# Design review: a helical minibinder against an archaeal phosphoesterase

Target phosphoesterase: MKIVIISDSHDNRDNILKTVSIINERKLDMLIHCGDYVAPFVKRWFDKLDDSIKKNFYGVFGNNDGERLFLKKNLGQICQFTENSNELILECEGKRIFATHMLKPATIEALANSGNFDIILYGHTHQLQQKKMDNGVLILNPGEICGYLTGNSTFGIINTNKMDIEIISL

Starting binder, 66 residues: SLLEAYERAHRFYVRRIESLERLIKEMEDDEDDEDYYHYRHEFRRQLRQARRHLRSVERILRRLRQ

Predicted structure:
Amino acid sequence: MKIVIISDSHDNRDNILKTVSIINERKLDMLIHCGDYVAPFVKRWFDKLDDSIKKNFYGVFGNNDGERLFLKKNLGQICQFTENSNELILECEGKRIFATHMLKPATIEALANSGNFDIILYGHTHQLQQKKMDNGVLILNPGEICGYLTGNSTFGIINTNKMDIEIISL
Amino acid sequence: SLLEAYERAHRFYVRRIESLERLIKEMEDDEDDEDYYHYRHEFRRQLRQARRHLRSVERILRRLRQ
Repeated sequence: MKIVIISDSHDNRDNILKTVSIINERKLDMLIHCGDYVAPFVKRWFDKLDDSIKKNFYGVFGNNDGERLFLKKNLGQICQFTENSNELILECEGKRIFATHMLKPATIEALANSGNFDIILYGHTHQLQQKKMDNGVLILNPGEICGYLTGNSTFGIINTNKMDIEIISL
Repeated sequence: SLLEAYERAHRFYVRRIESLERLIKEMEDDEDDEDYYHYRHEFRRQLRQARRHLRSVERILRRLRQ
């Protein structure tokens, strides 16, 4: 399965639409958004995802997502938010996935060494970070979709069969 | 450092403002744009908020550089 990991899109219409186009063209299987969407109207741009990917679109909220009720009302028509909406825990083809918006380095290490997860996903810093631990755990911050903080717009693709990471620059 | 953090925040808000200004202008130039018609208040609110944040960051940067 090929899972798309994005974060920190911050209402950037052009980069969101370009990302959606790449996802549809490459026929990827699942999308996880690690938070900071920000305005509820972003649903209009993500709605251009193919129906096959919309069935597997998951999200968590970031620290800048102030309109959470309206985000759930609008984007939640196509994106699956968990009840607490701050953490996503799911299993995909035998791989245990943890996603959240903010993770401190010490917490990342604790989760990666816990034996409970195969894939750890986060955002917030806007900094692209990727690592495969000696124990096989993948750690990914996909960077930012928006490009406002670093000047670089990126996202990641995880292949669960190979347990590898591909980075796409927009 | 604290200075570097606020310099990054300054860059972020400058770029976000430029993006929002461009989005709004493109929608205003196309009078039939349904997205602008339905969401213009939201876009302008986001722009005002970003401008307030930039002013706050600029004020702090002036103090840090003294």

The site is built mostly from target loops, which carry His10 to Asn12, Val38 to Phe41, His126, and Cys146 to Gly151. Target helices add Arg13, Asp14, Arg44 and Trp45, so aromatic rings lie among charged groups.

The binder has two helices joined by a loop. On the first, Phe12 rests against target His10, His126, Tyr148 and Leu149, while Arg15, Arg16 and Ser19 gather around target Tyr148. On the second, Tyr39 and Phe43 meet target Phe41, and Asp35 pairs with target Arg44. All structures and changes in binding described here come from computation rather than measurement.

## 1. p.Phe12Asn and p.Arg15Lys

With p.Phe12Asn and p.Arg15Lys, the binder ranks far worse than the starting design. In the original first helix, Phe12 nestles among the target's histidines, Tyr148 and Leu149, and Arg15 lies against target Tyr148 and hydrogen bonds to its backbone. The variant cannot be placed reliably, so its contacts are unknown. Losing either the aromatic ring or the guanidinium group could be costly, and this pair does not separate the two.

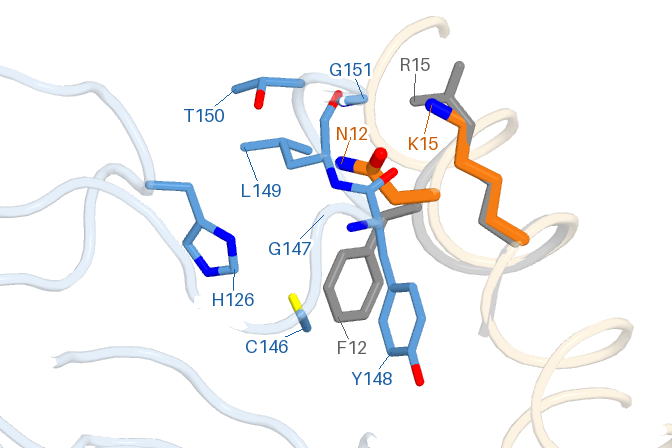
p.Phe12Asn and p.Arg15Lys laid onto the earlier pose, with old side chains in gray, new ones in orange, and target residues including His126, Tyr148 and Leu149 in blue. Each close-up shows one of several predicted models, with close polar atoms joined by dashes; some don't hold up in repeat predictions, and the text doesn't count them.

## 2. p.Tyr39Phe

The mutation p.Tyr39Phe is expected to enhance affinity. This second-helix position lies against target Phe41 both before and after, so the contacts do not explain the gain. One possibility is that a ring without a hydroxyl suits this nonpolar neighbor better, having no polar group to draw out of water. Phe39 is carried forward in the best design so far.

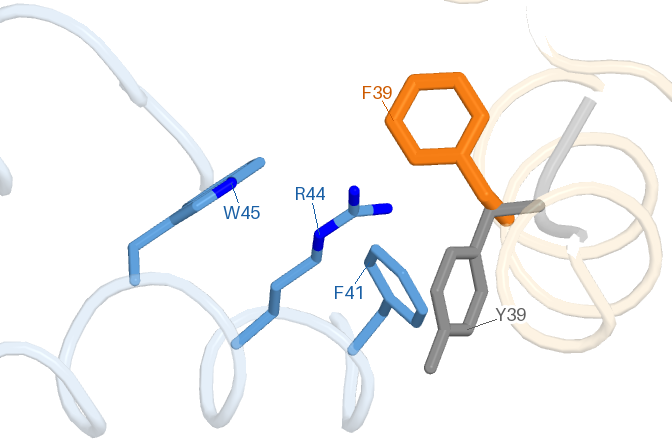
p.Tyr39Phe beside target Phe41, Arg44 and Trp45.

## 3. p.Arg8Glu and p.Asp33Gly

Adding p.Arg8Glu and p.Asp33Gly gives a design predicted to bind more weakly. Position 8, on the first helix, only grazes target Leu149 with either side chain. In the binder's loop, Asp33 forms a salt bridge with target Arg44 that glycine cannot replace. Binder Glu42 also loses contact with target Ala39, and binder Phe43 with target Asp11 and Ala39. A more flexible, untethered loop may unsettle the second helix, though neither mutation is tested alone here.

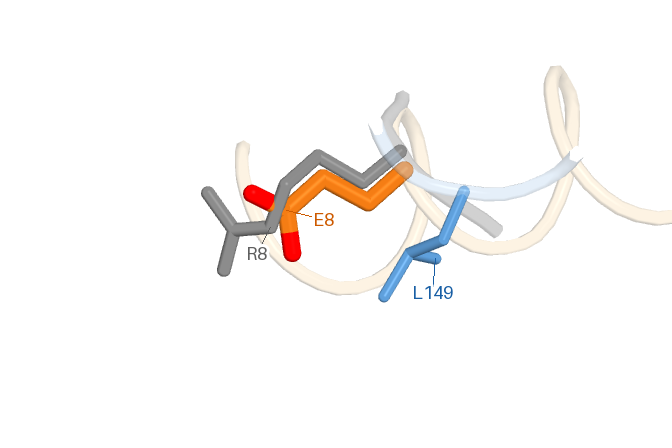
p.Arg8Glu near target Leu149.

## 4. p.Ser19Tyr

By the score, p.Ser19Tyr is far inferior to the best design so far. Ser19, on the first helix, touches target Tyr148 and hydrogen bonds to it. The tyrosine variant yields no dependable binding geometry. Exchanging a small hydroxyl side chain for a long aromatic one may disturb the fit in this particular sequence, but there are no new contacts to show how.

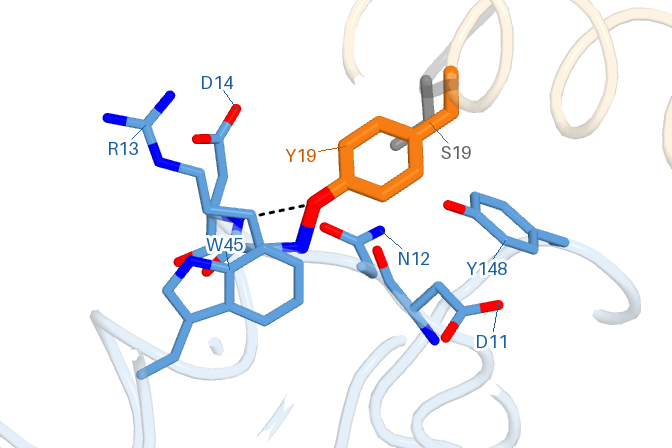
p.Ser19Tyr among target Asp11, Asn12, Arg13, Asp14, Trp45 and Tyr148.

## 5. p.Ser19Tyr and p.Glu42Tyr

The design combining p.Ser19Tyr and p.Glu42Tyr is predicted to bind far more tightly. Tyr19 gives up serine's hydrogen bond to target Tyr148 but still leans on that residue. It now hydrogen bonds to target Asn12 and Asp14 and to the backbone of Arg13 and Asp14.

On the second helix, Glu42 contacts target Ala39 and Pro40 and bonds to the Phe41 backbone. Its replacement, Tyr42, lies against all of these and target Asp11, with hydrogen bonds to the Asp11 side chain and the Ala39 backbone. A neutral hydrogen bond donor plausibly suits the surroundings of an aspartate better than another acid does.

Elsewhere, binder Arg8 settles against target Leu149, and binder Arg15 reaches target Gly151 and the Leu149 backbone. Binder Leu23 leaves target Arg13 and Trp45, and binder Glu26 loses its salt bridge to Arg13. Since Tyr19 alone fares badly, Tyr42 appears to allow an arrangement that accommodates it; the effect of Tyr42 without Tyr19 is untested. Both join Phe39 in the best design so far.

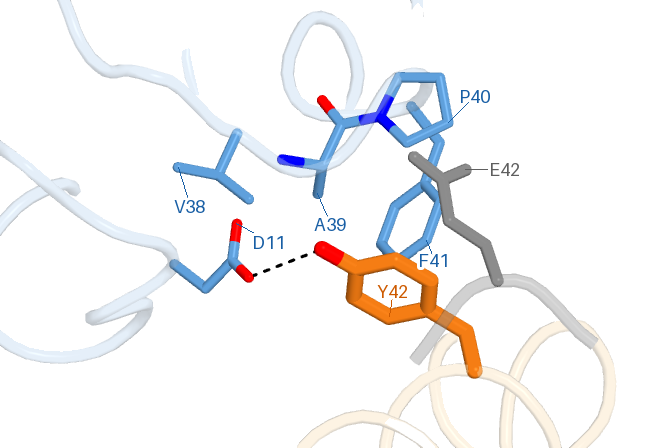
p.Glu42Tyr with target Asp11 and Val38 through Phe41.

## 6. p.Arg8Glu and p.Phe39Met

Together, p.Arg8Glu and p.Phe39Met are expected to reduce affinity. Glu8 only brushes target Leu149, where Arg8 rests against it, while Met39 keeps phenylalanine's partners, target Phe41 and Arg44. Binder Phe12 loses target His10, and binder Met27 and Asp33 release target Arg13. New contacts from binder Glu26 to target Arg13 and binder Phe43 to target Asp11 apparently do not compensate. Either mutation could be responsible, and neither is kept.

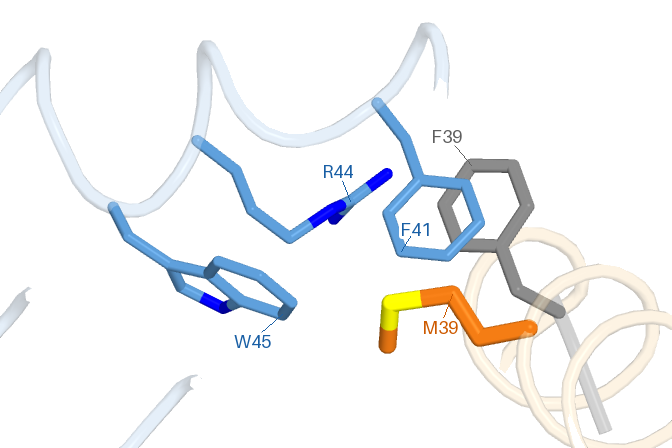
p.Phe39Met beside target Phe41, Arg44 and Trp45.

## 7. p.Phe39Met

On its own, p.Phe39Met ranks far worse. Methionine still reaches target Phe41 and Arg44, which suggests that the kind of contact matters: a flexible thioether chain lacks the flat, rigid face that a ring offers to an aromatic or guanidinium neighbor. The edges of the interface also shift. Binder Leu23 and Glu26 replace Met27 and Asp33 at target Arg13, and binder Arg8 loses its hold on target Leu149.

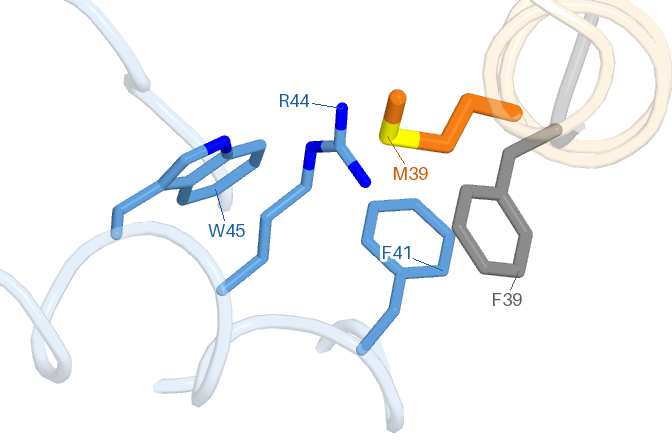
p.Phe39Met with target Phe41, Arg44 and Trp45 around it.

## 8. p.Phe39Met and p.Ser56Arg

Pairing p.Phe39Met with p.Ser56Arg is expected to reduce affinity greatly. Position 56, farther along the second helix, has no lasting contact with the target as serine or arginine. Met39 again meets target Phe41 and Arg44, and binder Met27 and Asp33 again let go of target Arg13, as does binder Asp35. The result resembles that of Met39 alone, so the missing ring is the likely cause.

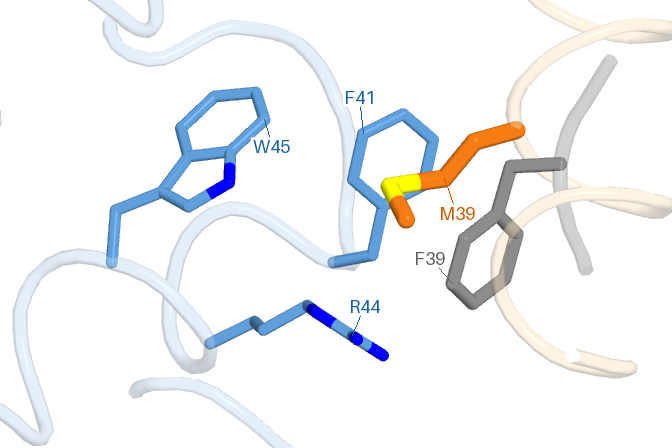
p.Phe39Met and the neighboring target residues Phe41, Arg44 and Trp45.

## 9. p.Arg8Glu

The single mutation p.Arg8Glu leaves predicted affinity about the same. Arginine's packing against target Leu149 gives way to glancing contact with target Gln127 and Leu149. Tolerance of a charge reversal suggests that this position contributes little. It also points toward p.Asp33Gly as the liability in design 3, although that design has a different background. The best design so far retains Arg8.

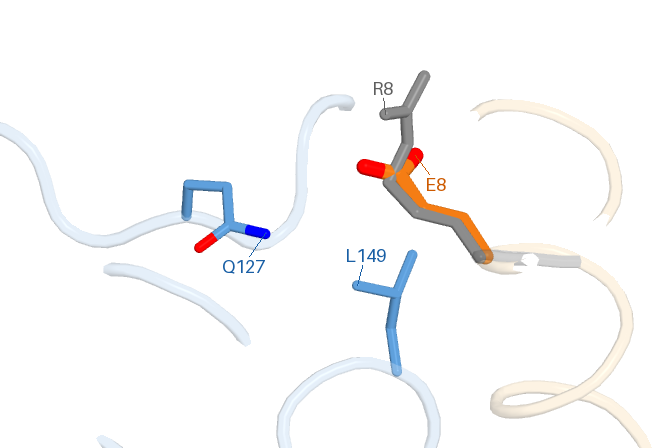
p.Arg8Glu near target Gln127 and Leu149.

## 10. p.Glu26Asp and p.Phe39Met

A binder carrying p.Glu26Asp and p.Phe39Met is predicted to bind far more weakly. On the first helix, Glu26 sits near the like charge of target Asp14, whereas Asp26 forms a salt bridge with target Arg13. Met39 remains against target Phe41 and Arg44. However, binder Phe12 loses target His10, binder Arg15 loses target Gly151, and binder Tyr19 no longer hydrogen bonds to target Asn12. An attractive charge pair at the edge seems unable to offset the cost of methionine.

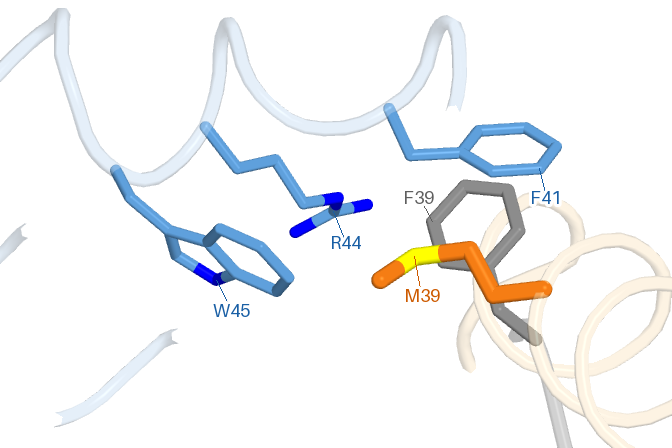
p.Phe39Met shown with target Phe41, Arg44 and Trp45.

## 11. p.Tyr42Trp

The p.Tyr42Trp design is inferior by the score. Tryptophan covers the same target residues as tyrosine, namely Asp11, Ala39, Pro40 and Phe41, but the hydrogen bonds to Asp11 and the Ala39 backbone disappear. Aromatic bulk therefore appears to be only part of what this position needs. Tyrosine's hydroxyl can both donate and accept, while the indole NH only donates and points in a different direction.

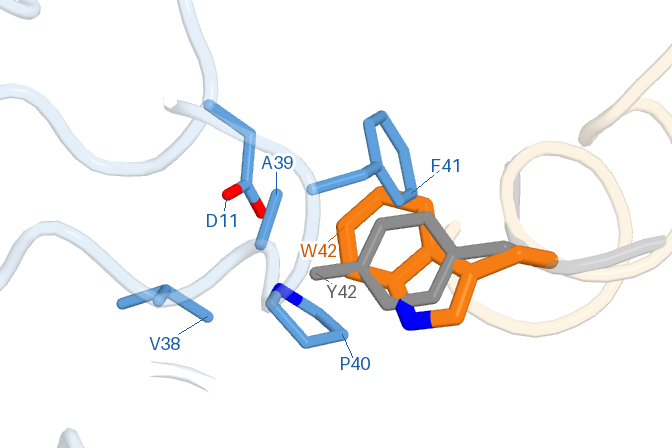
p.Tyr42Trp beside target Asp11 and Val38 through Phe41.

## 12. p.Glu26Asp and p.Asp32Glu

With p.Glu26Asp and p.Asp32Glu, the design ranks about level with the best design so far. Shortening residue 26 takes its charge away from target Asp14 and leaves it without a regular partner. Loop residue 32 has none in either form. Any repulsion between binder Glu26 and target Asp14 is probably mild, and the mutations are not adopted.

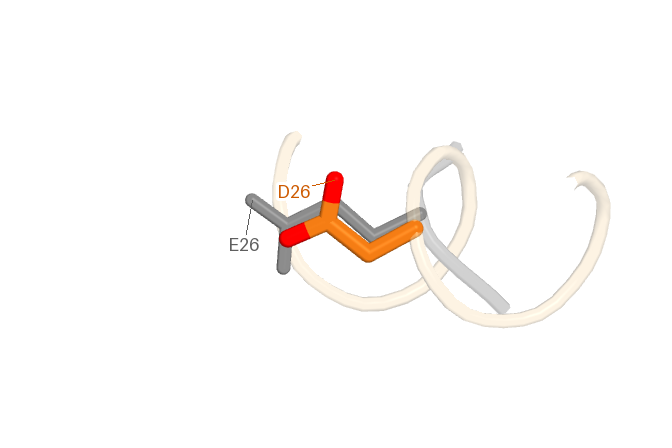
p.Glu26Asp, with no target residue close enough to be drawn.

## 13. p.Arg8Glu and p.Ile60Val

Little change in affinity is expected from p.Arg8Glu with p.Ile60Val. Residue 8 disengages from target Leu149, and residue 60, on the second helix, has no persistent target contact before or after. Binder Met27 also comes away from target Arg13, which suggests that this contact is dispensable and that its loss alone does not explain the Met39 results.

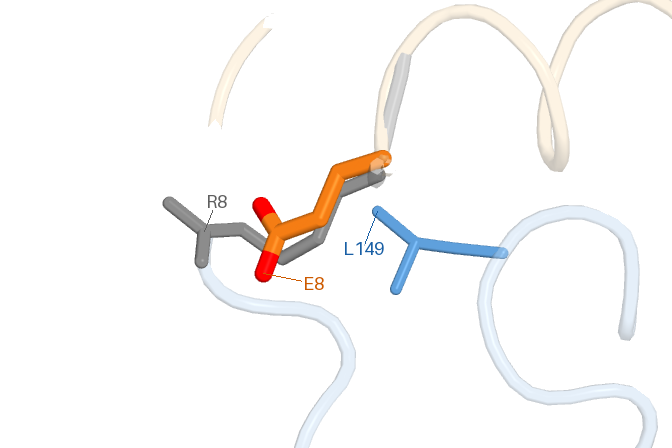
p.Arg8Glu shown with target Leu149.

## 14. p.Arg22Lys

The p.Arg22Lys design is roughly equivalent by the score. Arg22, on the first helix, makes no sustained contact, and lysine only skims target Asp14. The charges are complementary, but so slight an encounter probably offers little over leaving both groups in water. Arg22 stays.

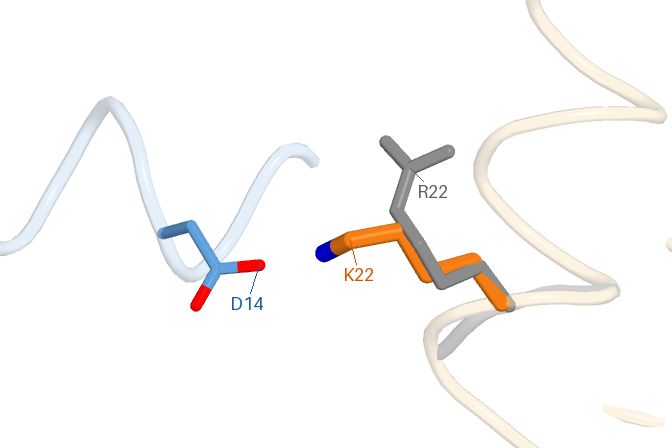
p.Arg22Lys near target Asp14.

## 15. p.Ala5Glu and p.Arg22Lys

Combining p.Ala5Glu with p.Arg22Lys leaves the ranking essentially unchanged. Position 5, near the start of the first helix, does not engage the target as alanine or glutamate, and Lys22 again just brushes target Asp14. An added charge outside the interface appears to be tolerated without bringing any benefit.

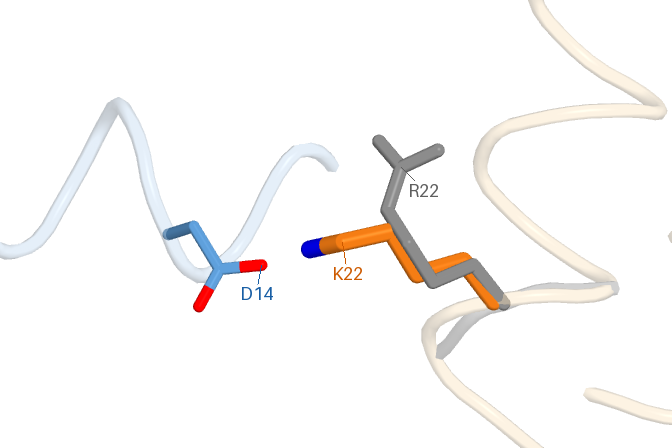
p.Arg22Lys shown with target Asp14.

## 16. p.Arg11Ile

With p.Arg11Ile, the binder is predicted to bind about as tightly as before. Both side chains at this first-helix position make only marginal contact with target Tyr148 and Leu149, so isoleucine probably buries too little surface to help. Contacts from binder Arg15 to target Gly151 and binder Met27 to target Arg13 lapse without an evident penalty.

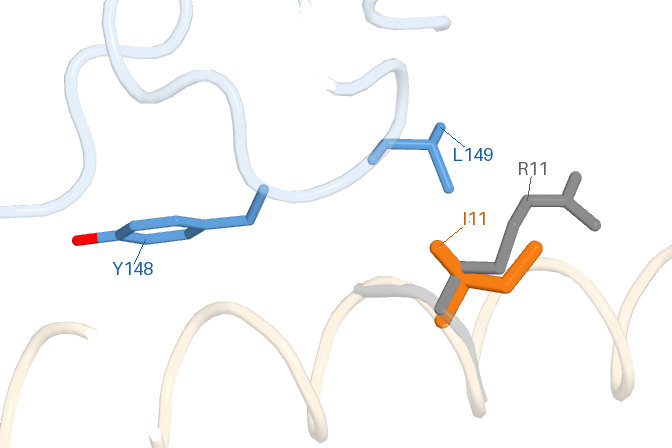
p.Arg11Ile near target Tyr148 and Leu149.

## 17. p.Arg8Glu and p.Glu26Asp

The pair p.Arg8Glu and p.Glu26Asp ranks about the same as the best design so far. Glu8 trades arginine's packing against target Leu149 for a light touch on Gln127 and Leu149, and Asp26 withdraws from target Asp14. Both behave as they do in designs 9 and 12, consistent with permissive positions at the rim.

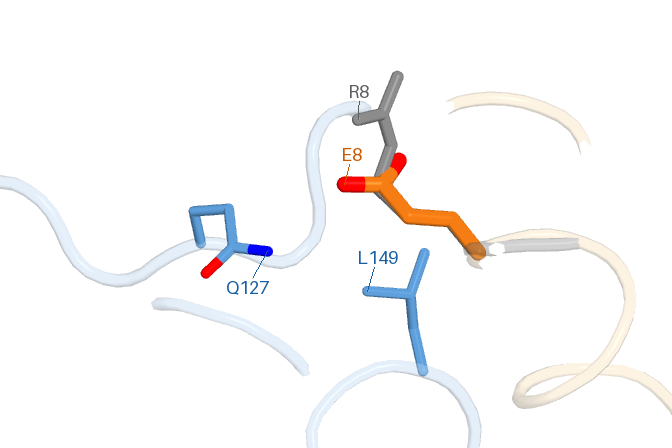
p.Arg8Glu beside target Gln127 and Leu149.

## 18. p.Asp33Tyr and p.Tyr42Asn

Introducing p.Asp33Tyr and p.Tyr42Asn makes the design far inferior by the score. The first removes the loop charge that pairs with target Arg13. The second removes the ring and hydroxyl that engage target Asp11 and Ala39 through Phe41. The modelled complex is too uncertain to read new contacts from. Asparagine is probably too short to stand in for tyrosine, but the loss cannot be assigned to one mutation.

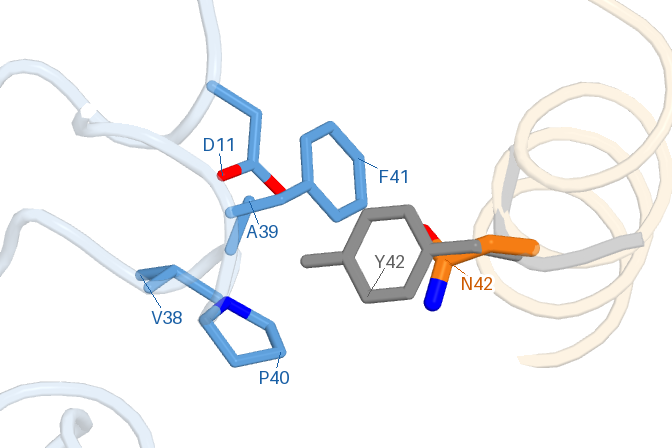
p.Tyr42Asn laid onto the earlier pose, with target Asp11 and Val38 through Phe41.

## The final design and what the target favors

The best design overall is design 5, which carries p.Ser19Tyr, p.Tyr39Phe and p.Glu42Tyr. It ranks far better than the start, and its interface is predicted with confidence.

Final binder: SLLEAYERAHRFYVRRIEYLERLIKEMEDDEDDEDYYHFRHYFRRQLRQARRHLRSVERILRRLRQ

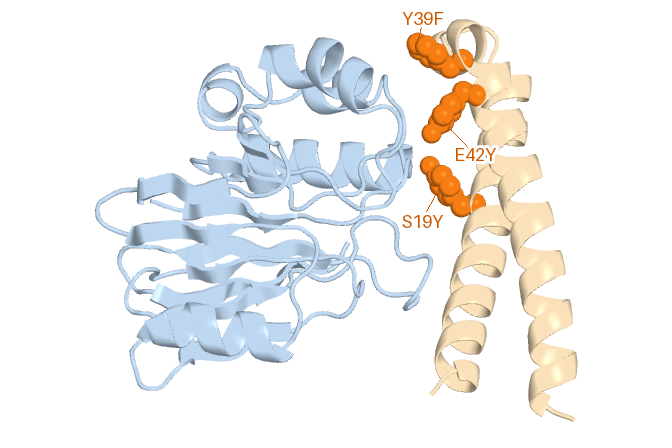
The final complex, with the target in pale blue, the binder in pale orange, and side chains that differ from the start as orange spheres.

On the binder's first helix, the predictions favor keeping aromatic Phe12 against target His10, His126, Tyr148 and Leu149, and Arg15 bonded to the backbone of the target's Tyr148 loop, although these two are only tested together. Binder Tyr19 adds hydrogen bonds to target Asn12 through Asp14, but it is favored alongside Tyr42 and strongly disfavored alongside Glu42.

On the second helix, the predictions favor phenylalanine at 39, facing target Phe41 and Arg44, over tyrosine or methionine. At 42 they favor tyrosine, whose ring and hydroxyl supply both packing and hydrogen bonds at target Asp11 and Ala39. Acidic binder residues at 33 and 35 complement target Arg13, with Asp35 also reaching target Arg44. Binder Arg16 pairs with target Asp11, and binder Phe43 lies against target Phe41 and Trp45. The case for Arg16, Asp35 and Phe43 rests on modelled contacts alone.

The mutations tried at binder positions 5, 8, 11, 22, 26, 32 and 60 offer little predicted change. The predictions argue against giving up the ring at 39, changing Tyr42, or altering Phe12 and Arg15 together, and less firmly against removing the charge at 33. Above all, they favor keeping Tyr19 and Tyr42 as a pair.